# Tuning an antibody against a DUF6894 protein

The target is a DUF6894 domain-containing protein from Hyphomicrobiales: MPKYRFTTDDGKKVDRGDNPLDFADDKAATDAAQEALADMVHEVLPNGNSVDLTADVEDIAGKKIYHASLKFRGETADEGRARAAQLDAEADAAVDAVAKALDPDRNKTPN

The starting antibody Fv (each chain numbered sequentially; H: marks heavy-chain residues, L: light-chain residues, and target residues have no prefix): VH: QVQLVQSGAEVKKPGASVKVSCKAFGYTFTTYQIHWVRQAPGQGLEWVGWINPNLGTTNYAQKFQGRVTMTRDTSISTAYMELSRLRSDDTAVYYCARPGLIRKYIGIWGQGTMVTVSS VL: DIQMTQSPSSVSASVGDRVTIACRASESVGDKLNWYQQRPGKAPQLLIYAADSLLSGVPSRFSGSGSGTDFTLTINSLQPEDFATYYCQQDYSDSVTFGGGTKLEIK

All structures and effects on binding here are computer predictions, not measurements.

## Mutant 1: H:T31Y + H:G107R

H:T31, in CDR-H1, rests against E35 on a target helix, while H:G107, in CDR-H3, has no stable contact. Predicted affinity rises sharply, and both mutations are kept. The tyrosine spreads across F23, D31, A32 and E35, and the arginine forms salt bridges with D39 and E43. Broader packing and complementary charge may both help.

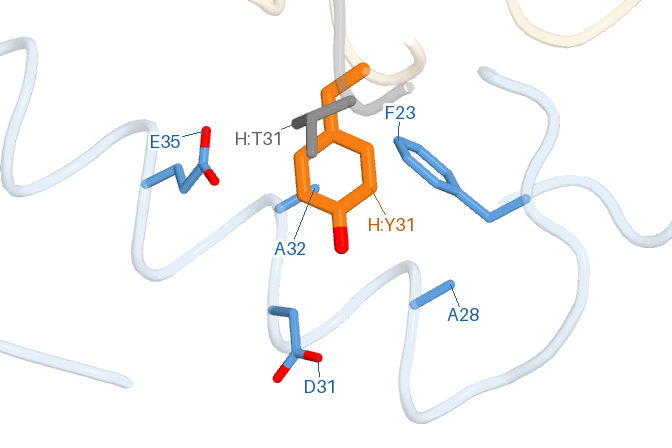
H:T31Y beside F23, D31, A32 and E35, with the old side chain gray, the new one orange and target residues blue. Dashes in these pictures mark polar contacts in a single prediction; the description keeps to bonds found in a majority of the models.

## Mutant 2: H:Y31L + L:S53R

H:Y31 covers that helical patch, and L:S53, in CDR-L2, only grazes K13. The pair is expected to reduce affinity greatly and is dropped. Arginine pairs with D10, but leucine loses F23 and D31, suggesting that it cannot match the ring's reach.

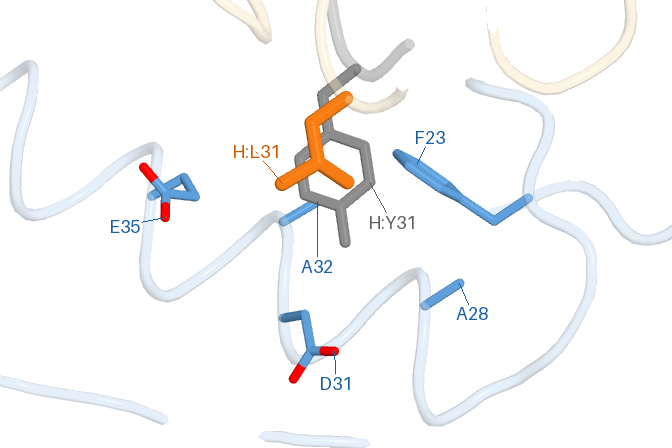
H:Y31L beside F23, D31, A32 and E35.

## Mutant 3: H:Y31M + H:L101I + L:S56Y

H:Y31 shares A32 with CDR-H3's H:L101, which also touches F6, L21 and A36. L:S56 lies along E43 to P46, hydrogen-bonding to their backbone. Predicted affinity falls. Methionine loses F23, isoleucine touches only A32 and E35, and tyrosine shifts to P46 and N47, giving up bonds to E43 and L45. Any of these losses could matter.

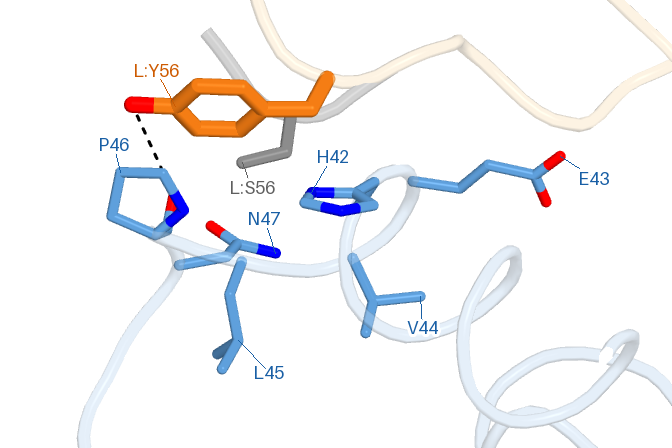
L:S56Y along the target stretch from H42 to N47.

## Mutant 4: H:T30L + H:P99S + L:A50W

Neither heavy-chain residue has a lasting contact, while L:A50 touches K13 and bonds to it through its own backbone. Predicted affinity rises, making this the best design so far. Tryptophan keeps that bond and leans on D15, and H:Y31 and H:Y32 gain hydrogen bonds to the acidic helix. The heavy-chain replacements stay off the target, so any contribution is probably indirect.

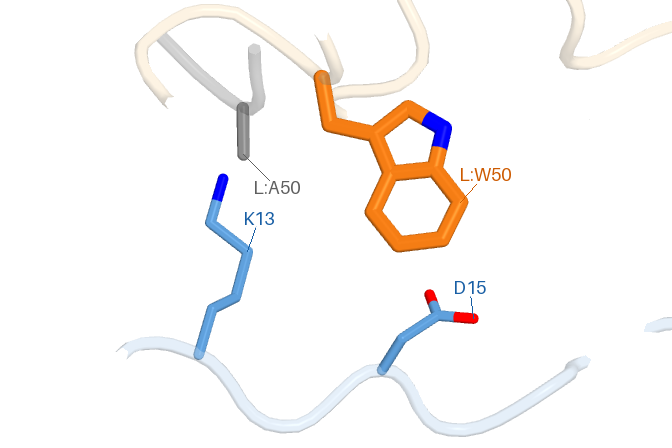
L:A50W with K13 and D15.

## Mutant 5: H:L55W + H:L101Y

H:L55, in CDR-H2, sits against M1 and D22, and H:L101 now touches F23. These mutations are expected to reduce affinity. Tryptophan meets M1, F23 and A24, and tyrosine retains F23, so the contacts offer no clear explanation.

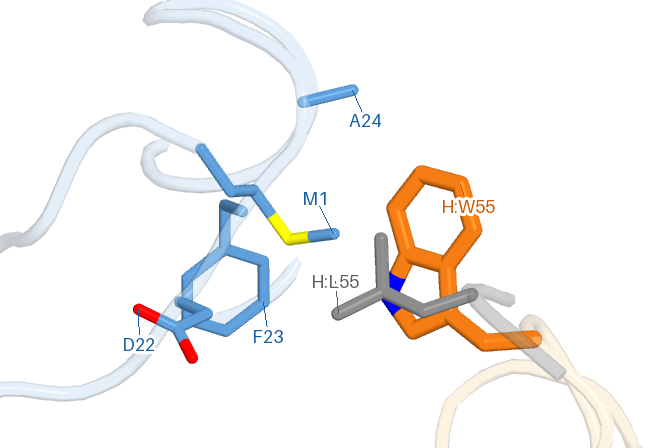
H:L55W among M1, D22, F23 and A24.

## Mutant 6: H:T28Y + H:Y31L + H:R103N

H:T28 skims E35, and H:Y31 hydrogen-bonds to D31. H:R103, in CDR-H3, bonds to T8, touches M40 and forms salt bridges with D10 and E43. Predicted affinity falls steeply. H:Y28 packs against E35, but leucine cannot bond to D31, and asparagine makes just a bond to the A36 backbone. Losing arginine's charge and reach is a likely contributor.

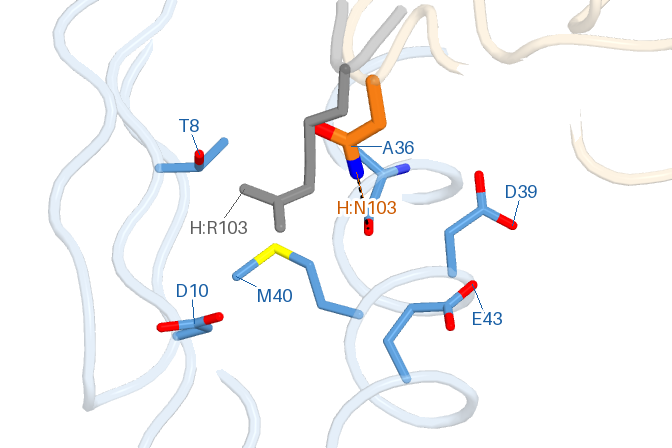
H:R103N with T8, D10, A36, M40 and E43.

## Mutant 7: H:Y31T + H:S99P + H:R107Y

H:Y31 contacts D31 and E35, H:S99 has no regular partner, and H:R107 touches H42 and pairs with E43. The combination is expected to reduce affinity. Threonine and tyrosine merely brush the helix, and proline stays clear of it. The lost packing and salt bridge plausibly explain the result.

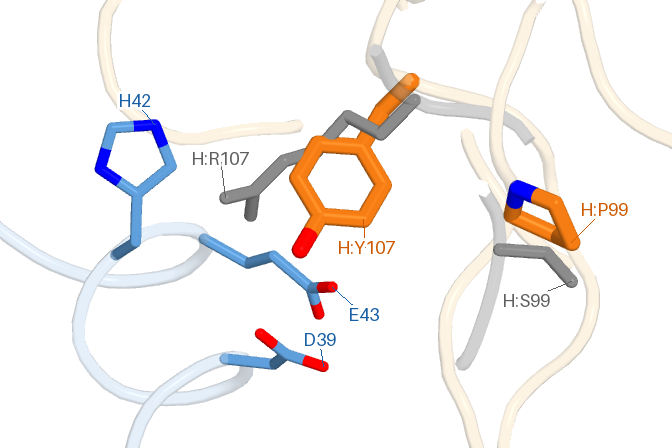
H:R107Y and H:S99P with D39, H42 and E43.

## Mutant 8: L:D52S + L:S56L

L:D52 forms a salt bridge with K13, and L:S56 now sits loosely beside H42, E43, L45 and P46. Predicted affinity is essentially unchanged, so mutant 4 remains the best design so far. The bridge disappears while leucine settles against L45, perhaps an even trade.

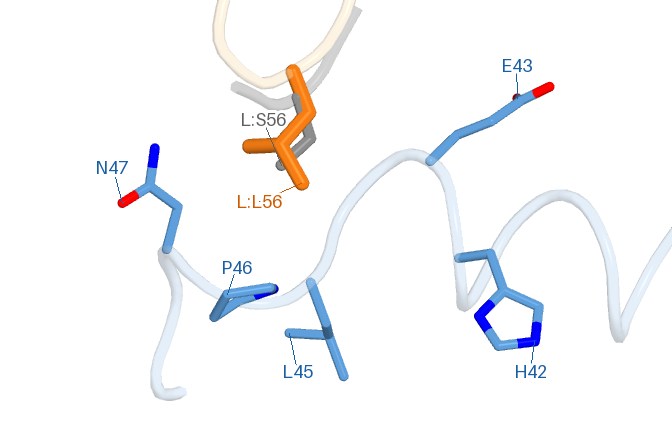
L:S56L near H42, E43, L45 and P46.

## Mutant 9: H:T28I + H:Y105E

H:T28 lightly touches E35, while H:Y105, in CDR-H3, lies against E43 and hydrogen-bonds to it. Predicted affinity falls. Isoleucine still only skims E35, and glutamate finds no stable partner, possibly because the acidic E43 repels it.

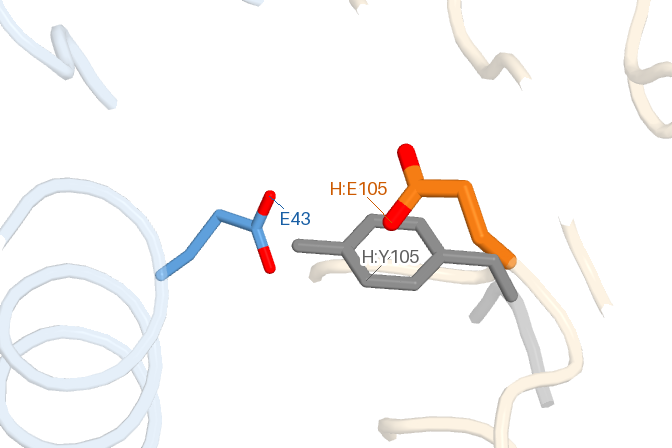
H:Y105E with E43.

## Mutant 10: H:K104R + L:D31E + L:W50A

H:K104 grazes L21, L:D31 in CDR-L1 pairs with K13, and L:W50 rests on D15. Together the mutations are expected to reduce affinity. Both charge-preserving swaps keep those contacts, whereas alanine loses D15, making the missing ring a reasonable suspect.

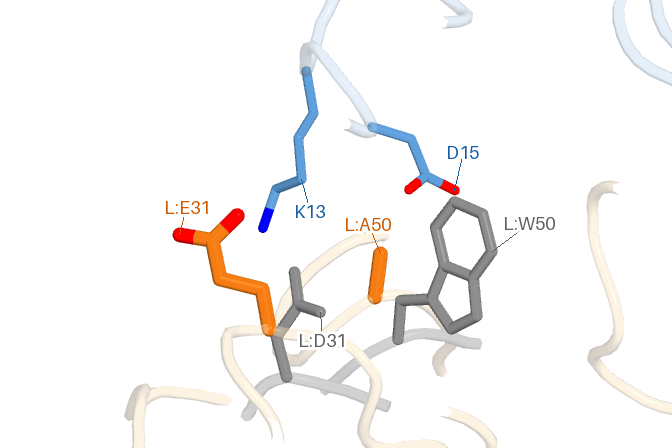
L:W50A and L:D31E with K13 and D15.

## Mutant 11: H:L30T + L:W50A

Both positions return to their starting residues: H:L30 has no stable contact, and L:W50 engages K13 and D15. Predicted affinity falls. The backbone bond to K13 survives, but the packing against D15 goes. This again points to tryptophan, though an indirect role for H:L30 remains possible.

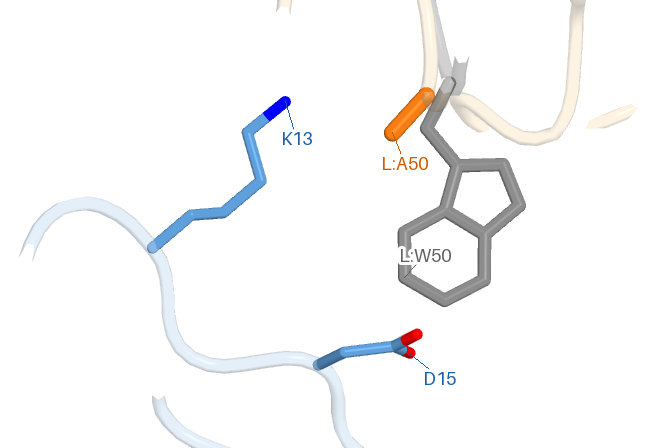
L:W50A with K13 and D15.

## Mutant 12: H:T28R + H:R103K

H:T28 hardly reaches E35, while H:R103 links T8, D10, M40 and E43. The changes are expected to reduce affinity, despite a new salt bridge from H:R28 to E35. Lysine keeps M40 and E43 but loses T8 and D10, suggesting that charge alone cannot replace arginine's broad, multiply bonding tip.

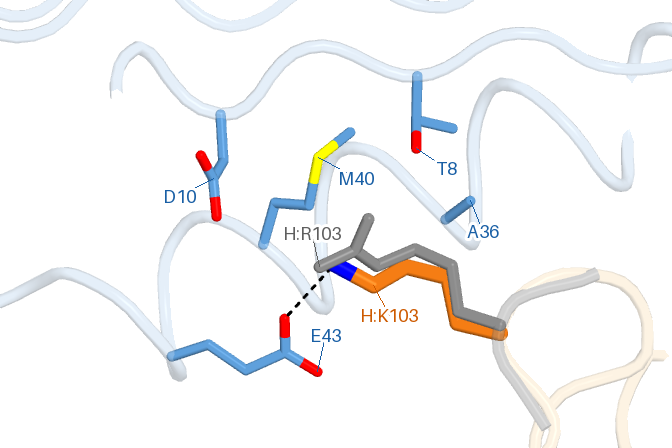
H:R103K with T8, D10, M40 and E43.

## Mutant 13: H:L55N + L:S53G

H:L55 contacts M1 and D22, and L:S53 brushes K12 and K13. Predicted affinity holds about steady, and neither mutation is kept. Asparagine lets go of the target and glycine still grazes K13, while neighboring light-chain residues gain contacts with both lysines, which may compensate.

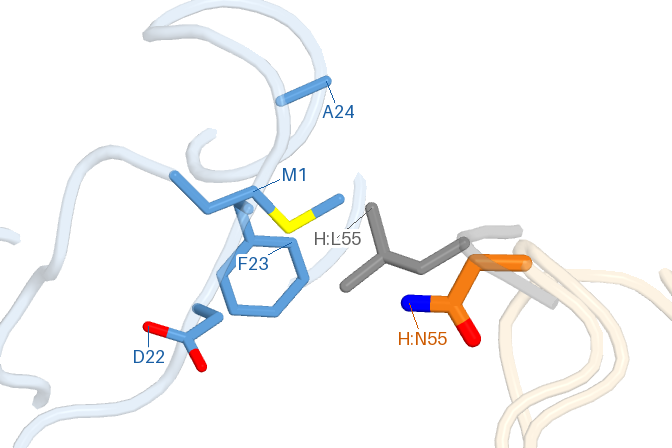
H:L55N with M1, D22, F23 and A24.

## Mutant 14: H:P53A + H:Y105I

H:P53, in CDR-H2, has no consistent contact, and H:Y105 hydrogen-bonds to E43. The pair is expected to enhance affinity and gives a new best design so far. Alanine stays off the target and isoleucine scarcely meets E43, though L:S56 gains packing against V44 and L45. The contacts do not readily explain the gain, but the tyrosine's bond appears dispensable.

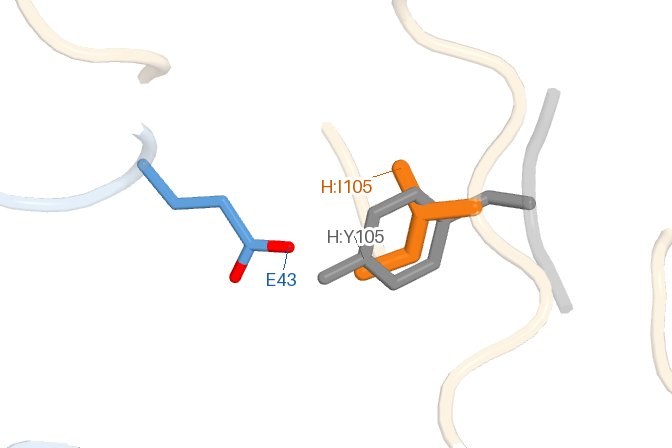
H:Y105I with E43.

## Mutant 15: H:T28K + H:R103N + L:S56F

H:T28 now hydrogen-bonds to E35, H:R103 retains its network, and L:S56 bonds to the backbone of E43, L45 and P46. Predicted affinity falls. Lysine rests on E35, asparagine bonds to T8 and D15, and phenylalanine touches only P46. The lost salt bridges and backbone bonds are likely costs.

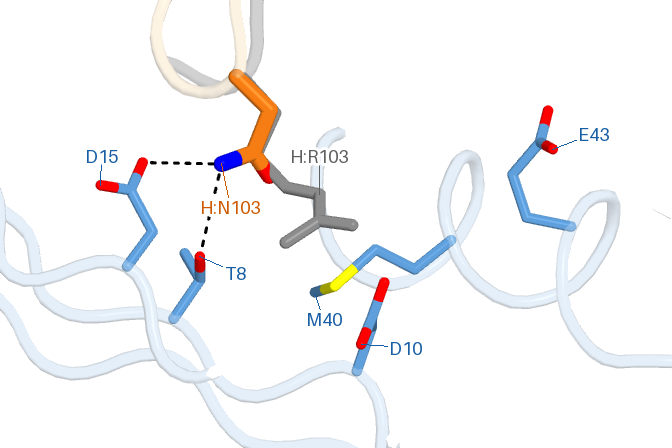
H:R103N with T8, D10, D15, M40 and E43.

## What this target wants from a binder

The best design overall is mutant 14, with predicted affinity far above the start. It carries H:T30L + H:T31Y + H:P53A + H:P99S + H:Y105I + H:G107R + L:A50W.

Its sequence: VH: QVQLVQSGAEVKKPGASVKVSCKAFGYTFLYYQIHWVRQAPGQGLEWVGWINANLGTTNYAQKFQGRVTMTRDTSISTAYMELSRLRSDDTAVYYCARSGLIRKIIRIWGQGTMVTVSS VL: DIQMTQSPSSVSASVGDRVTIACRASESVGDKLNWYQQRPGKAPQLLIYWADSLLSGVPSRFSGSGSGTDFTLTINSLQPEDFATYYCQQDYSDSVTFGGGTKLEIK

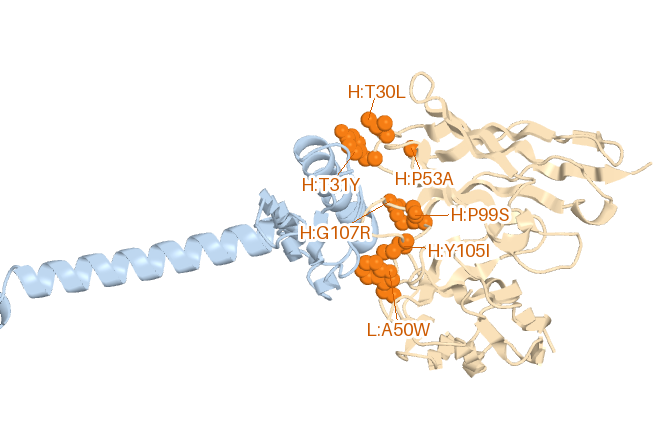
The final complex, with the target pale blue, the binder pale orange and side chains that differ from the start as orange spheres.

No mutation is tested alone, so individual preferences are inferences. The predictions favor arginines facing the target's acidic groups: H:R103 between D10 and E43, and H:R107 near D39 and E43. They also favor aromatic rings, with H:Y31 against the helix at D31 to E35 and L:W50 over D15. Around these, H:L101 and H:I102 supply hydrophobic contacts with F23, F6 and A32, light-chain aspartates pair with K13, and the small, polar L:S56 follows the backbone from E43 to P46.

The predictions disfavor designs that replace H:R103, even with lysine, shrink H:Y31 or L:W50, put an aromatic ring in place of L:S56, or set an acid at heavy-chain position 105 near E43.